The target was a DUF600 domain-containing protein from an unclassified Massilia.

Target sequence: MNQTMSEEFYQKIGSEALSWVEDYGGKMLVYAELDDGFIAASMVYESKTPGEATFKFCPSELQDVITSFWENWNKTAGNKTWKVLIYLINSDDFSIDLIYPDQIDPNETATDRRTRIFKSHFPSSRIDYSDPELDDDN

Starting nanobody, numbered sequentially rather than by an antibody scheme: QVQLAESGGGLVQPGGSLRLSCSASGGTNSILSMGWYRQAPGKQRELVASIRLKIPEGTNYADSVKGRFTISRDNVEKRVYLEMNNLKPEDTAVYYCNAKILRLQYWGQGTQVTVSS

Computed backbone of the complex, before any changes:
Amino acid sequence: MNQTMSEEFYQKIGSEALSWVEDYGGKMLVYAELDDGFIAASMVYESKTPGEATFKFCPSELQDVITSFWENWNKTAGNKTWKVLIYLINSDDFSIDLIYPDQIDPNETATDRRTRIFKSHFPSSRIDYSDPELDDDN
Amino acid sequence: QVQLAESGGGLVQPGGSLRLSCSASGGTNSILSMGWYRQAPGKQRELVASIRLKIPEGTNYADSVKGRFTISRDNVEKRVYLEMNNLKPEDTAVYYCNAKILRLQYWGQGTQVTVSS
């Protein structure tokens, strides 16, 4: 029962993430860190050009889906509250890793943890961190 | 929720041609592939043709239709087509549009294709 509801959220997160990318090469990682009343979510996806990847902050629509998953998870009896979601799409499928507070290095900042995780999953890619939304806000 | 609508089915003589169309609406930018399946009476639904929309680009065809059928897409509109040429009586079936997003599949209501003298 928990697995079926979680699978629905996993599918919804991936579908929402895919809807927000255009030049997509088949690999994407969504990183989200959550706490009560707080979400910081960003993503890296490969372009169709080999060795090129793009960083962007997650749109509010994707953040809302992830927040709904986190809240629903916390209301389910027996579930331990996780802090970080790592959501990987590879070709036609996805995988999930949930990181709990006791697995977090207290000497690592959230920004450094996110950067390390992106680089570990995209070791052969140059990640473009220039934010096109900032360029569009002129 | 993706919704699919087929059109273009009908009755045609052997050797004739038909063009099926499938339009997609609702959340379509996340669709990874679309395709056509068919089901004849007493048989299981089978893949006819598929086309990848997001990546990697490519088409796939059942052996029984290679060289006779062509799947294509409209880059501007959210639509795929199946051009069916040199139709044979064994092509008679209900044809279903299919779309895939990760682990989910979406199906149209089906359109009848009948190849008969």

All structures and shifts in binding described here were computed, and none was checked by experiment.

## Variant 1: Asn29Asp and Arg103Gln

Asn29Asp and Arg103Gln together produced much looser predicted binding than the parent sequence, here the starting nanobody. In CDR1, Asn29 had hydrogen-bonded to the target's Glu22 and the backbone of Ser19. In CDR3, Arg103 had formed salt bridges with the target's Glu7 and Asp93. The variant could not be placed reliably on the target. Aspartate cannot donate hydrogen bonds as asparagine does, and glutamine has no charge to offer an acidic partner, so either change could have been responsible.

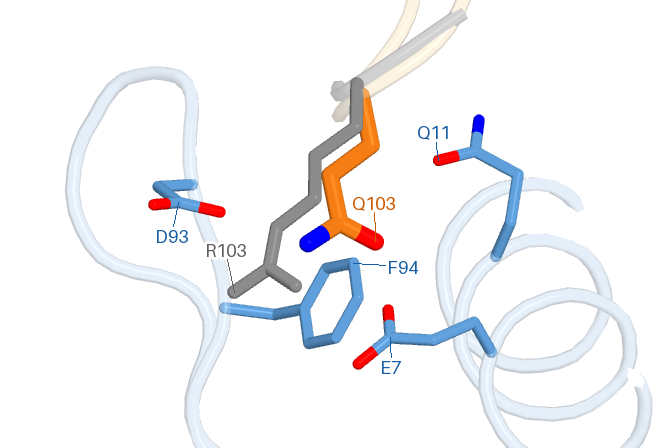
Arg103Gln overlaid on the parent pose near target Glu7, Gln11, Asp93 and Phe94, with the old side chain gray, the new one orange and target residues blue. Throughout, dashed lines are the polar contacts of just the one model drawn; a bond that most other predictions lack is treated as absent in the text.

## Variant 2: Lys54Asp and Leu102Val

The variant carrying Lys54Asp and Leu102Val was predicted to engage the target far less strongly than the parent sequence. Lys54, in CDR2, had lain against the target's Tyr24 and hydrogen-bonded to the backbone of Val21. Leu102, in CDR3, had nestled among the target's Gly14, Leu18, Ile89, Asp93 and Phe94, a largely nonpolar site between helix and strands. No dependable binding geometry emerged. The reversed charge and the shortened hydrophobic side chain were both plausible causes.

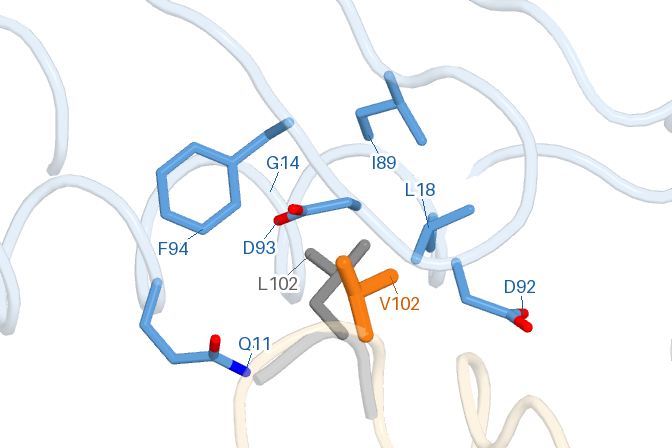
Leu102Val overlaid on the parent pose beside target Gly14, Leu18, Ile89 and Phe94.

## Variant 3: Ser30Val and Lys54Glu

Given Ser30Val and Lys54Glu, computed binding dropped steeply, and the nanobody's position became uncertain. Ser30 of CDR1 had sat against Ser15, Leu18 and Ser19 on a target helix, where a branched valine may have been too bulky. Glutamate at binder position 54, like aspartate, could not donate a hydrogen bond to a backbone carbonyl and added negative charge near an acidic target. The effects of the two changes could not be separated.

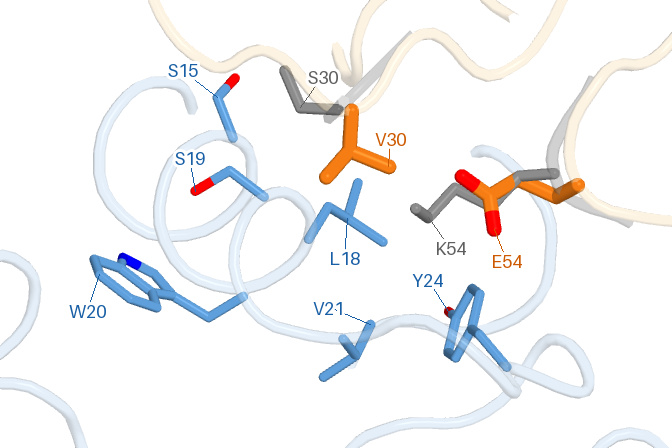
Ser30Val and Lys54Glu overlaid on the parent pose near target Ser15, Leu18, Ser19, Val21 and Tyr24.

## Variant 4: Arg103Lys

Arg103Lys pushed predicted binding downward. Lysine retained the backbone hydrogen bond to the target's Gln11 and the contact with Phe94. It lost the salt bridges to Glu7 and Asp93 and the hydrogen bond to the Phe94 backbone, and the binder's neighboring Leu102 no longer touched Asp93.

Positive charge alone was evidently insufficient. Arginine's longer side chain ends in a flat guanidinium group that donates hydrogen bonds in several directions, which probably let it join partners that lysine could not span.

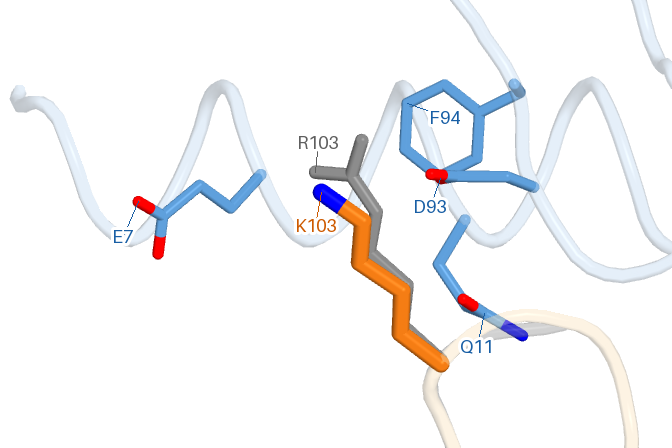
Arg103Lys with target Glu7, Gln11, Asp93 and Phe94.

## Variant 5: Asn29Thr and Leu102Lys

The binder with Asn29Thr and Leu102Lys was predicted to underperform the parent sequence by a wide margin, and its modelled complex was unreliable. Threonine lacked the amide that had linked Asn29 to the target's Ser19 and Glu22. Lysine brought a charge to the position facing the target's Leu18, Ile89 and Phe94, where shedding its water would probably be costly. Either or both may have mattered.

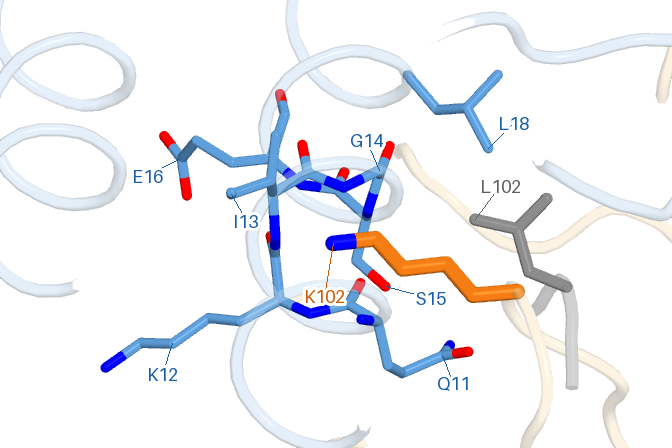
Leu102Lys overlaid on the parent pose near target Gln11, Gly14, Ser15 and Leu18.

## Variant 6: Arg52Gln

Arg52Gln appeared to help binding in the calculations, and this variant became the parent sequence. Arg52, in CDR2, had formed a salt bridge with the target's Asp92, whereas glutamine made no persistent contact. Elsewhere, the binder's Lys54 gained a hydrogen bond to the backbone of target Leu18, while Asn29 lost its bond to target Glu22.

These contacts did not clearly explain the gain. An exposed salt bridge can contribute little because water competes for both partners, and removing this one may have let CDR2 settle more favorably.

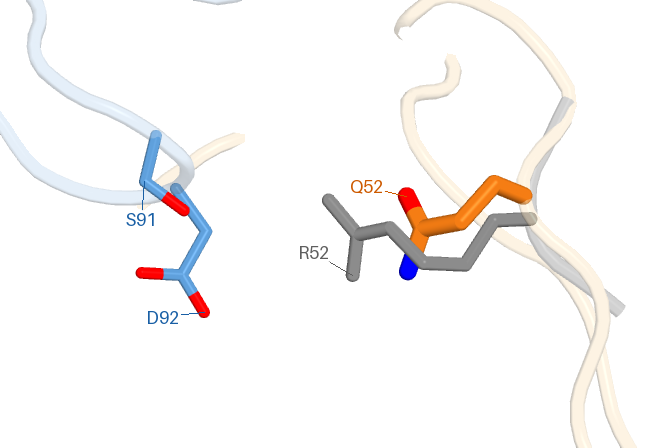
Arg52Gln beside target Ser91 and Asp92.

## Variant 7: Ile101Thr and Leu102Phe

Ile101Thr with Leu102Phe produced far looser predicted binding than the parent sequence, with no trustworthy placement on the target. Ile101 had touched the target's Ser15 and hydrogen-bonded through its own backbone to Gln11. Threonine could in principle keep that bond but offered less nonpolar surface. Phenylalanine preserved the hydrophobic character of Leu102, yet its rigid ring may not have fitted between the target's Gly14, Leu18 and Phe94. Neither change was tested alone.

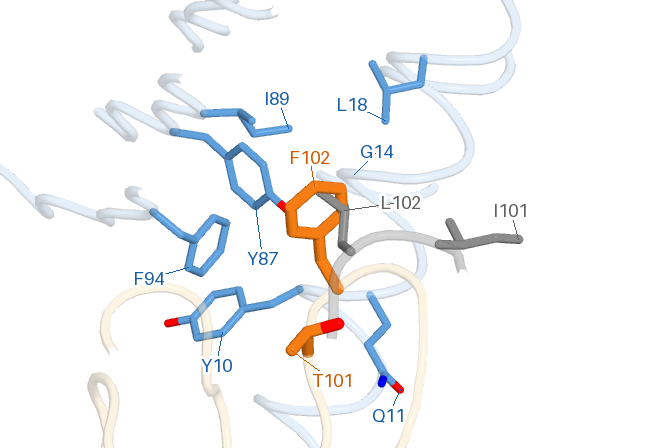
Leu102Phe and Ile101Thr near target Gln11, Gly14, Leu18, Ile89 and Phe94.

## Variant 8: Ser30Arg

The Ser30Arg variant was expected to engage the target much less strongly than the parent sequence. Serine had rested against the target's Ser15 and Ser19, and with arginine there the complex could no longer be modelled convincingly. The likeliest reading, consistent with the earlier valine variant, was that CDR1 approached the helix too closely to accommodate a larger residue.

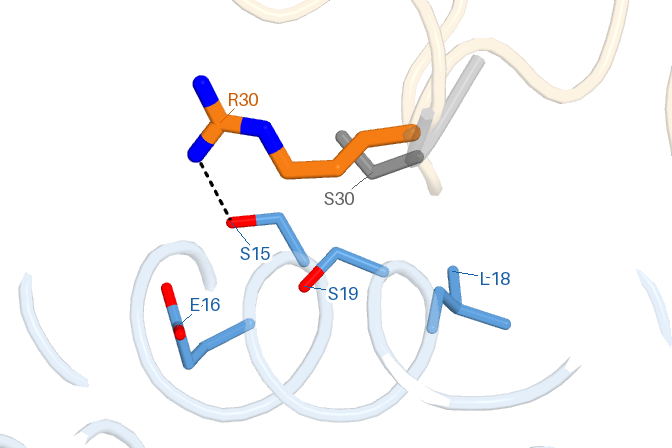
Ser30Arg beside target Ser15, Glu16, Leu18 and Ser19.

## Variant 9: Asn29Thr and Arg103Val

With Asn29Thr and Arg103Val, predicted binding fell sharply and no credible arrangement of the partners was found. In this parent sequence, Asn29 merely rested against the target's Ser19, while Arg103 still bridged Glu7 and Asp93 and bonded to the Phe94 backbone. A short, nonpolar valine could supply none of those polar side-chain interactions. The lysine variant made the loss of arginine a likely cause, although threonine may have contributed.

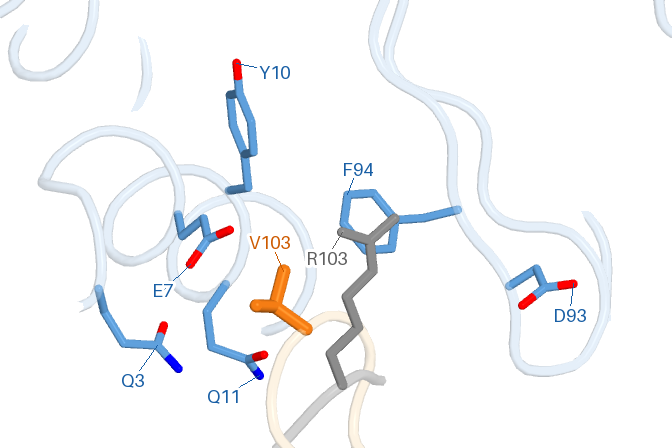
Arg103Val near target Glu7, Gln11, Asp93 and Phe94.

## Variant 10: Ile55Tyr and Leu104Val

Ile55Tyr and Leu104Val together moved computed binding upward, and both were carried into the new parent sequence. In CDR2, Ile55 had touched only the target's Tyr24, whereas tyrosine extended across Tyr24, Gly25 and Gly26. In CDR3, valine kept the contact that Leu104 had made with the target's Gln11. The binder's Ser30 also gained a hydrogen bond to target Ser15.

Glycines leave a loop's backbone accessible to a flat ring, so the tyrosine offered an attractive explanation, but the gain could be assigned only to the pair.

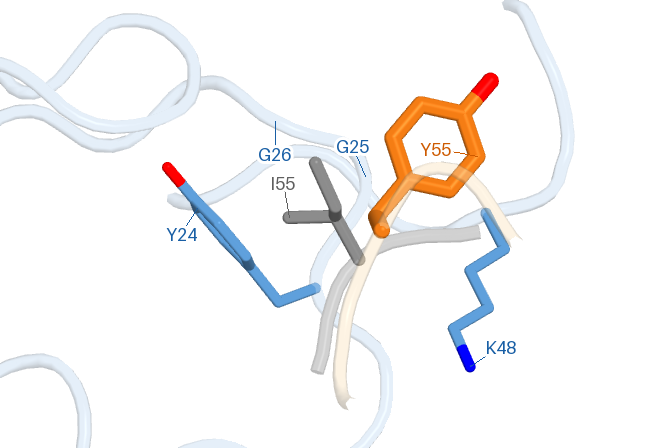
Ile55Tyr with target Tyr24, Gly25, Gly26 and Lys48.

## Variant 11: Pro56Ala

The binder with Pro56Ala was predicted to outbind the parent sequence and replaced it. Neither proline nor alanine at this CDR2 position maintained contact with the target. The differences appeared in CDR1, where Asn29 recovered its hydrogen bond to target Glu22 and Ser30 gained one to the backbone of target Ser19. The effect was presumably indirect: releasing proline's constraint on the backbone may have allowed the loops to seat better.

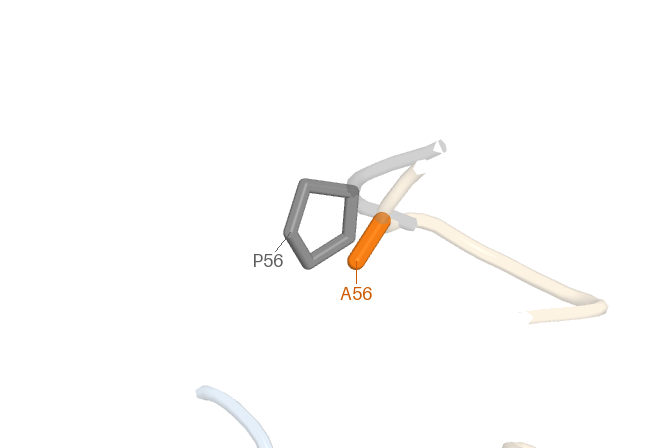
Pro56Ala, with no target residue near enough to be drawn.

## Variant 12: Tyr55Pro

Tyr55Pro appeared to hurt modelled binding. In the current parent sequence, Tyr55 covered the target's Tyr24, Gly25, Gly26 and Ser91 and hydrogen-bonded to Asp92. Proline reached only Tyr24 and Gly25. Hydrogen bonds were also lost between binder Ser30 and the backbone of target Ser19, and between the backbone of binder Lys54 and target Lys48.

The tyrosine's ring and hydroxyl thus seemed useful for spanning two target loops, though proline's rigidity may also have disturbed CDR2.

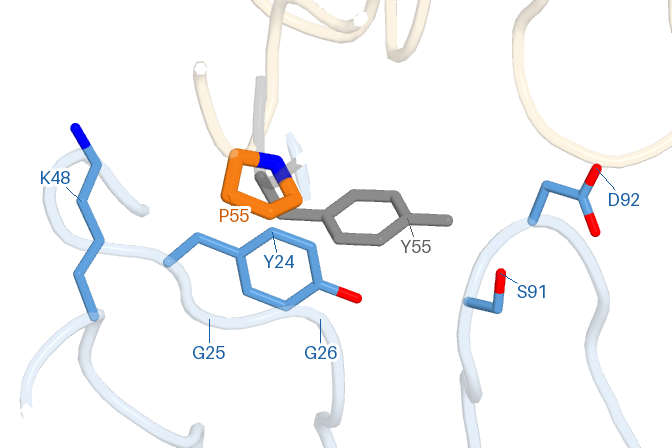
Tyr55Pro with target Tyr24, Gly25, Gly26, Ser91 and Asp92.

## Variant 13: Asn29Tyr

Asn29Tyr produced looser predicted binding than the parent sequence. Tyrosine still lay against the target's Ser19 but lacked asparagine's hydrogen bonds to the Ser19 backbone and Glu22. The position had room for a ring, yet the extra surface apparently did not compensate for a compact, well-placed donor. The earlier aspartate and threonine variants agreed with this reading, although each carried a second change.

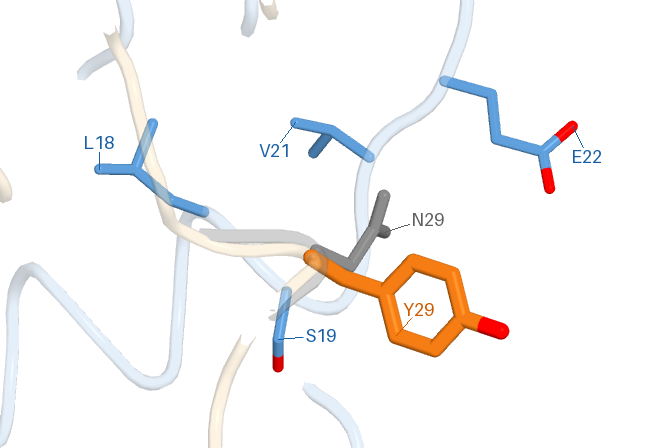
Asn29Tyr beside target Leu18, Ser19, Val21 and Glu22.

## Variant 14: Leu32Glu

The Leu32Glu variant was predicted to engage the target far more weakly than the parent sequence, and its orientation was left uncertain. Leu32, in CDR1, had contacted the target's Leu18 and Asp92. Glutamate was probably unsuitable for both, placing a charge against the hydrophobic leucine and a carboxylate beside another carboxylate.

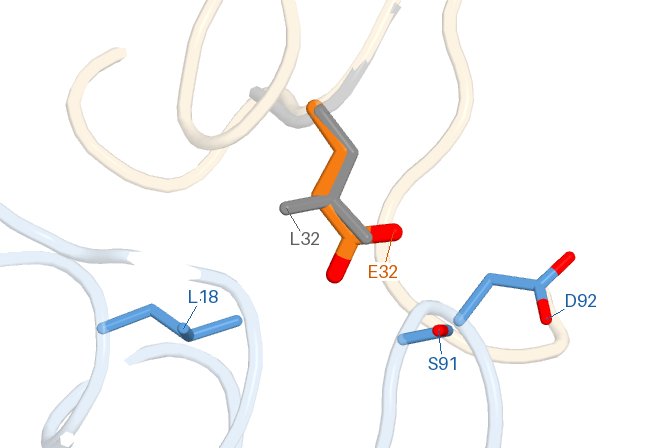
Leu32Glu near target Leu18, Ser91 and Asp92.

## Variant 15: Leu102Val

Given Leu102Val alone, predicted binding dropped steeply. Leucine had contacted the target's Gly14, Leu18, Ile89, Asp92, Asp93 and Phe94. Valine kept only Gly14 and Phe94 of these, meeting Gln11 and Ser15 instead as the nanobody shifted. New contacts formed between binder Leu32 and target Phe94, binder Tyr55 and target Leu18, and binder Arg103 and target Tyr10. However, CDR1 lost hydrogen bonds to the target's Ser15, Ser19 and Glu22.

Valine is shorter and branches nearer the backbone, so it probably could not fill the site from the original position. Together with the lysine and phenylalanine variants, this suggested a need for leucine's shape as well as its hydrophobicity.

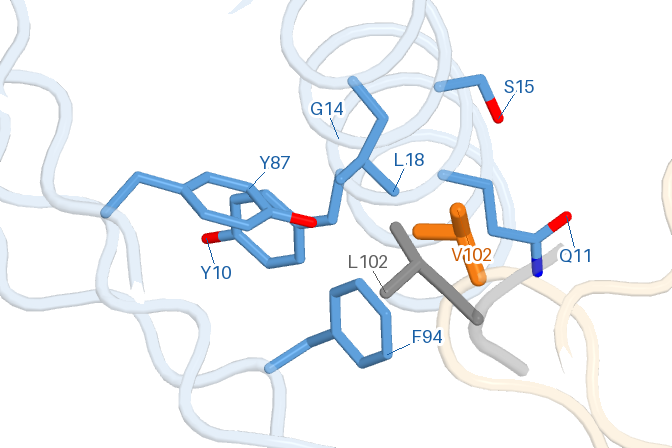
Leu102Val with target Gln11, Gly14, Ser15, Leu18 and Phe94.

## The final design and the target's preferences

The best design was variant 11, which carried Arg52Gln, Ile55Tyr, Pro56Ala and Leu104Val. Its interface was modelled with confidence, and its predicted binding was far better than that of the starting nanobody.

Final sequence: QVQLAESGGGLVQPGGSLRLSCSASGGTNSILSMGWYRQAPGKQRELVASIQLKYAEGTNYADSVKGRFTISRDNVEKRVYLEMNNLKPEDTAVYYCNAKILRVQYWGQGTQVTVSS

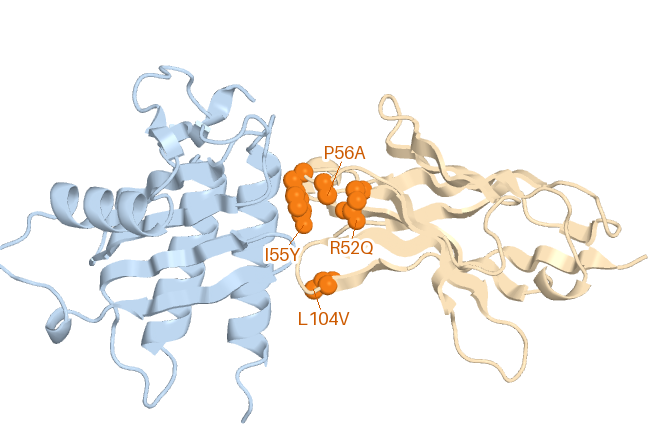
The final complex, with the target pale blue, the binder pale orange and the side chains that differ from the start shown as orange spheres.

The predictions favored a CDR3 anchored by Leu102 in the nonpolar site around the target's Leu18, Ile89 and Phe94, and by Arg103 bridging the target's Glu7 and Asp93. Even the conservative replacements, valine and lysine respectively, were unfavorable. In CDR1, they favored an amide donor at position 29, a small serine at 30 and a hydrophobic residue at 32. In CDR2, they favored tyrosine at 55 across the target's Tyr24 to Gly26 loop, glutamine over arginine at 52, and alanine over proline at 56. Support for the binder's Lys54, Ile101 and Val104 was less direct, since these positions were changed only alongside others.

The calculations argued against bulk at binder position 30, proline at 55 or 56, and acidic residues at the interface, most clearly at 32. Although the target surface was acidic, positive charge was no general remedy, and it appeared most valuable where the side chain's length and shape matched its partners.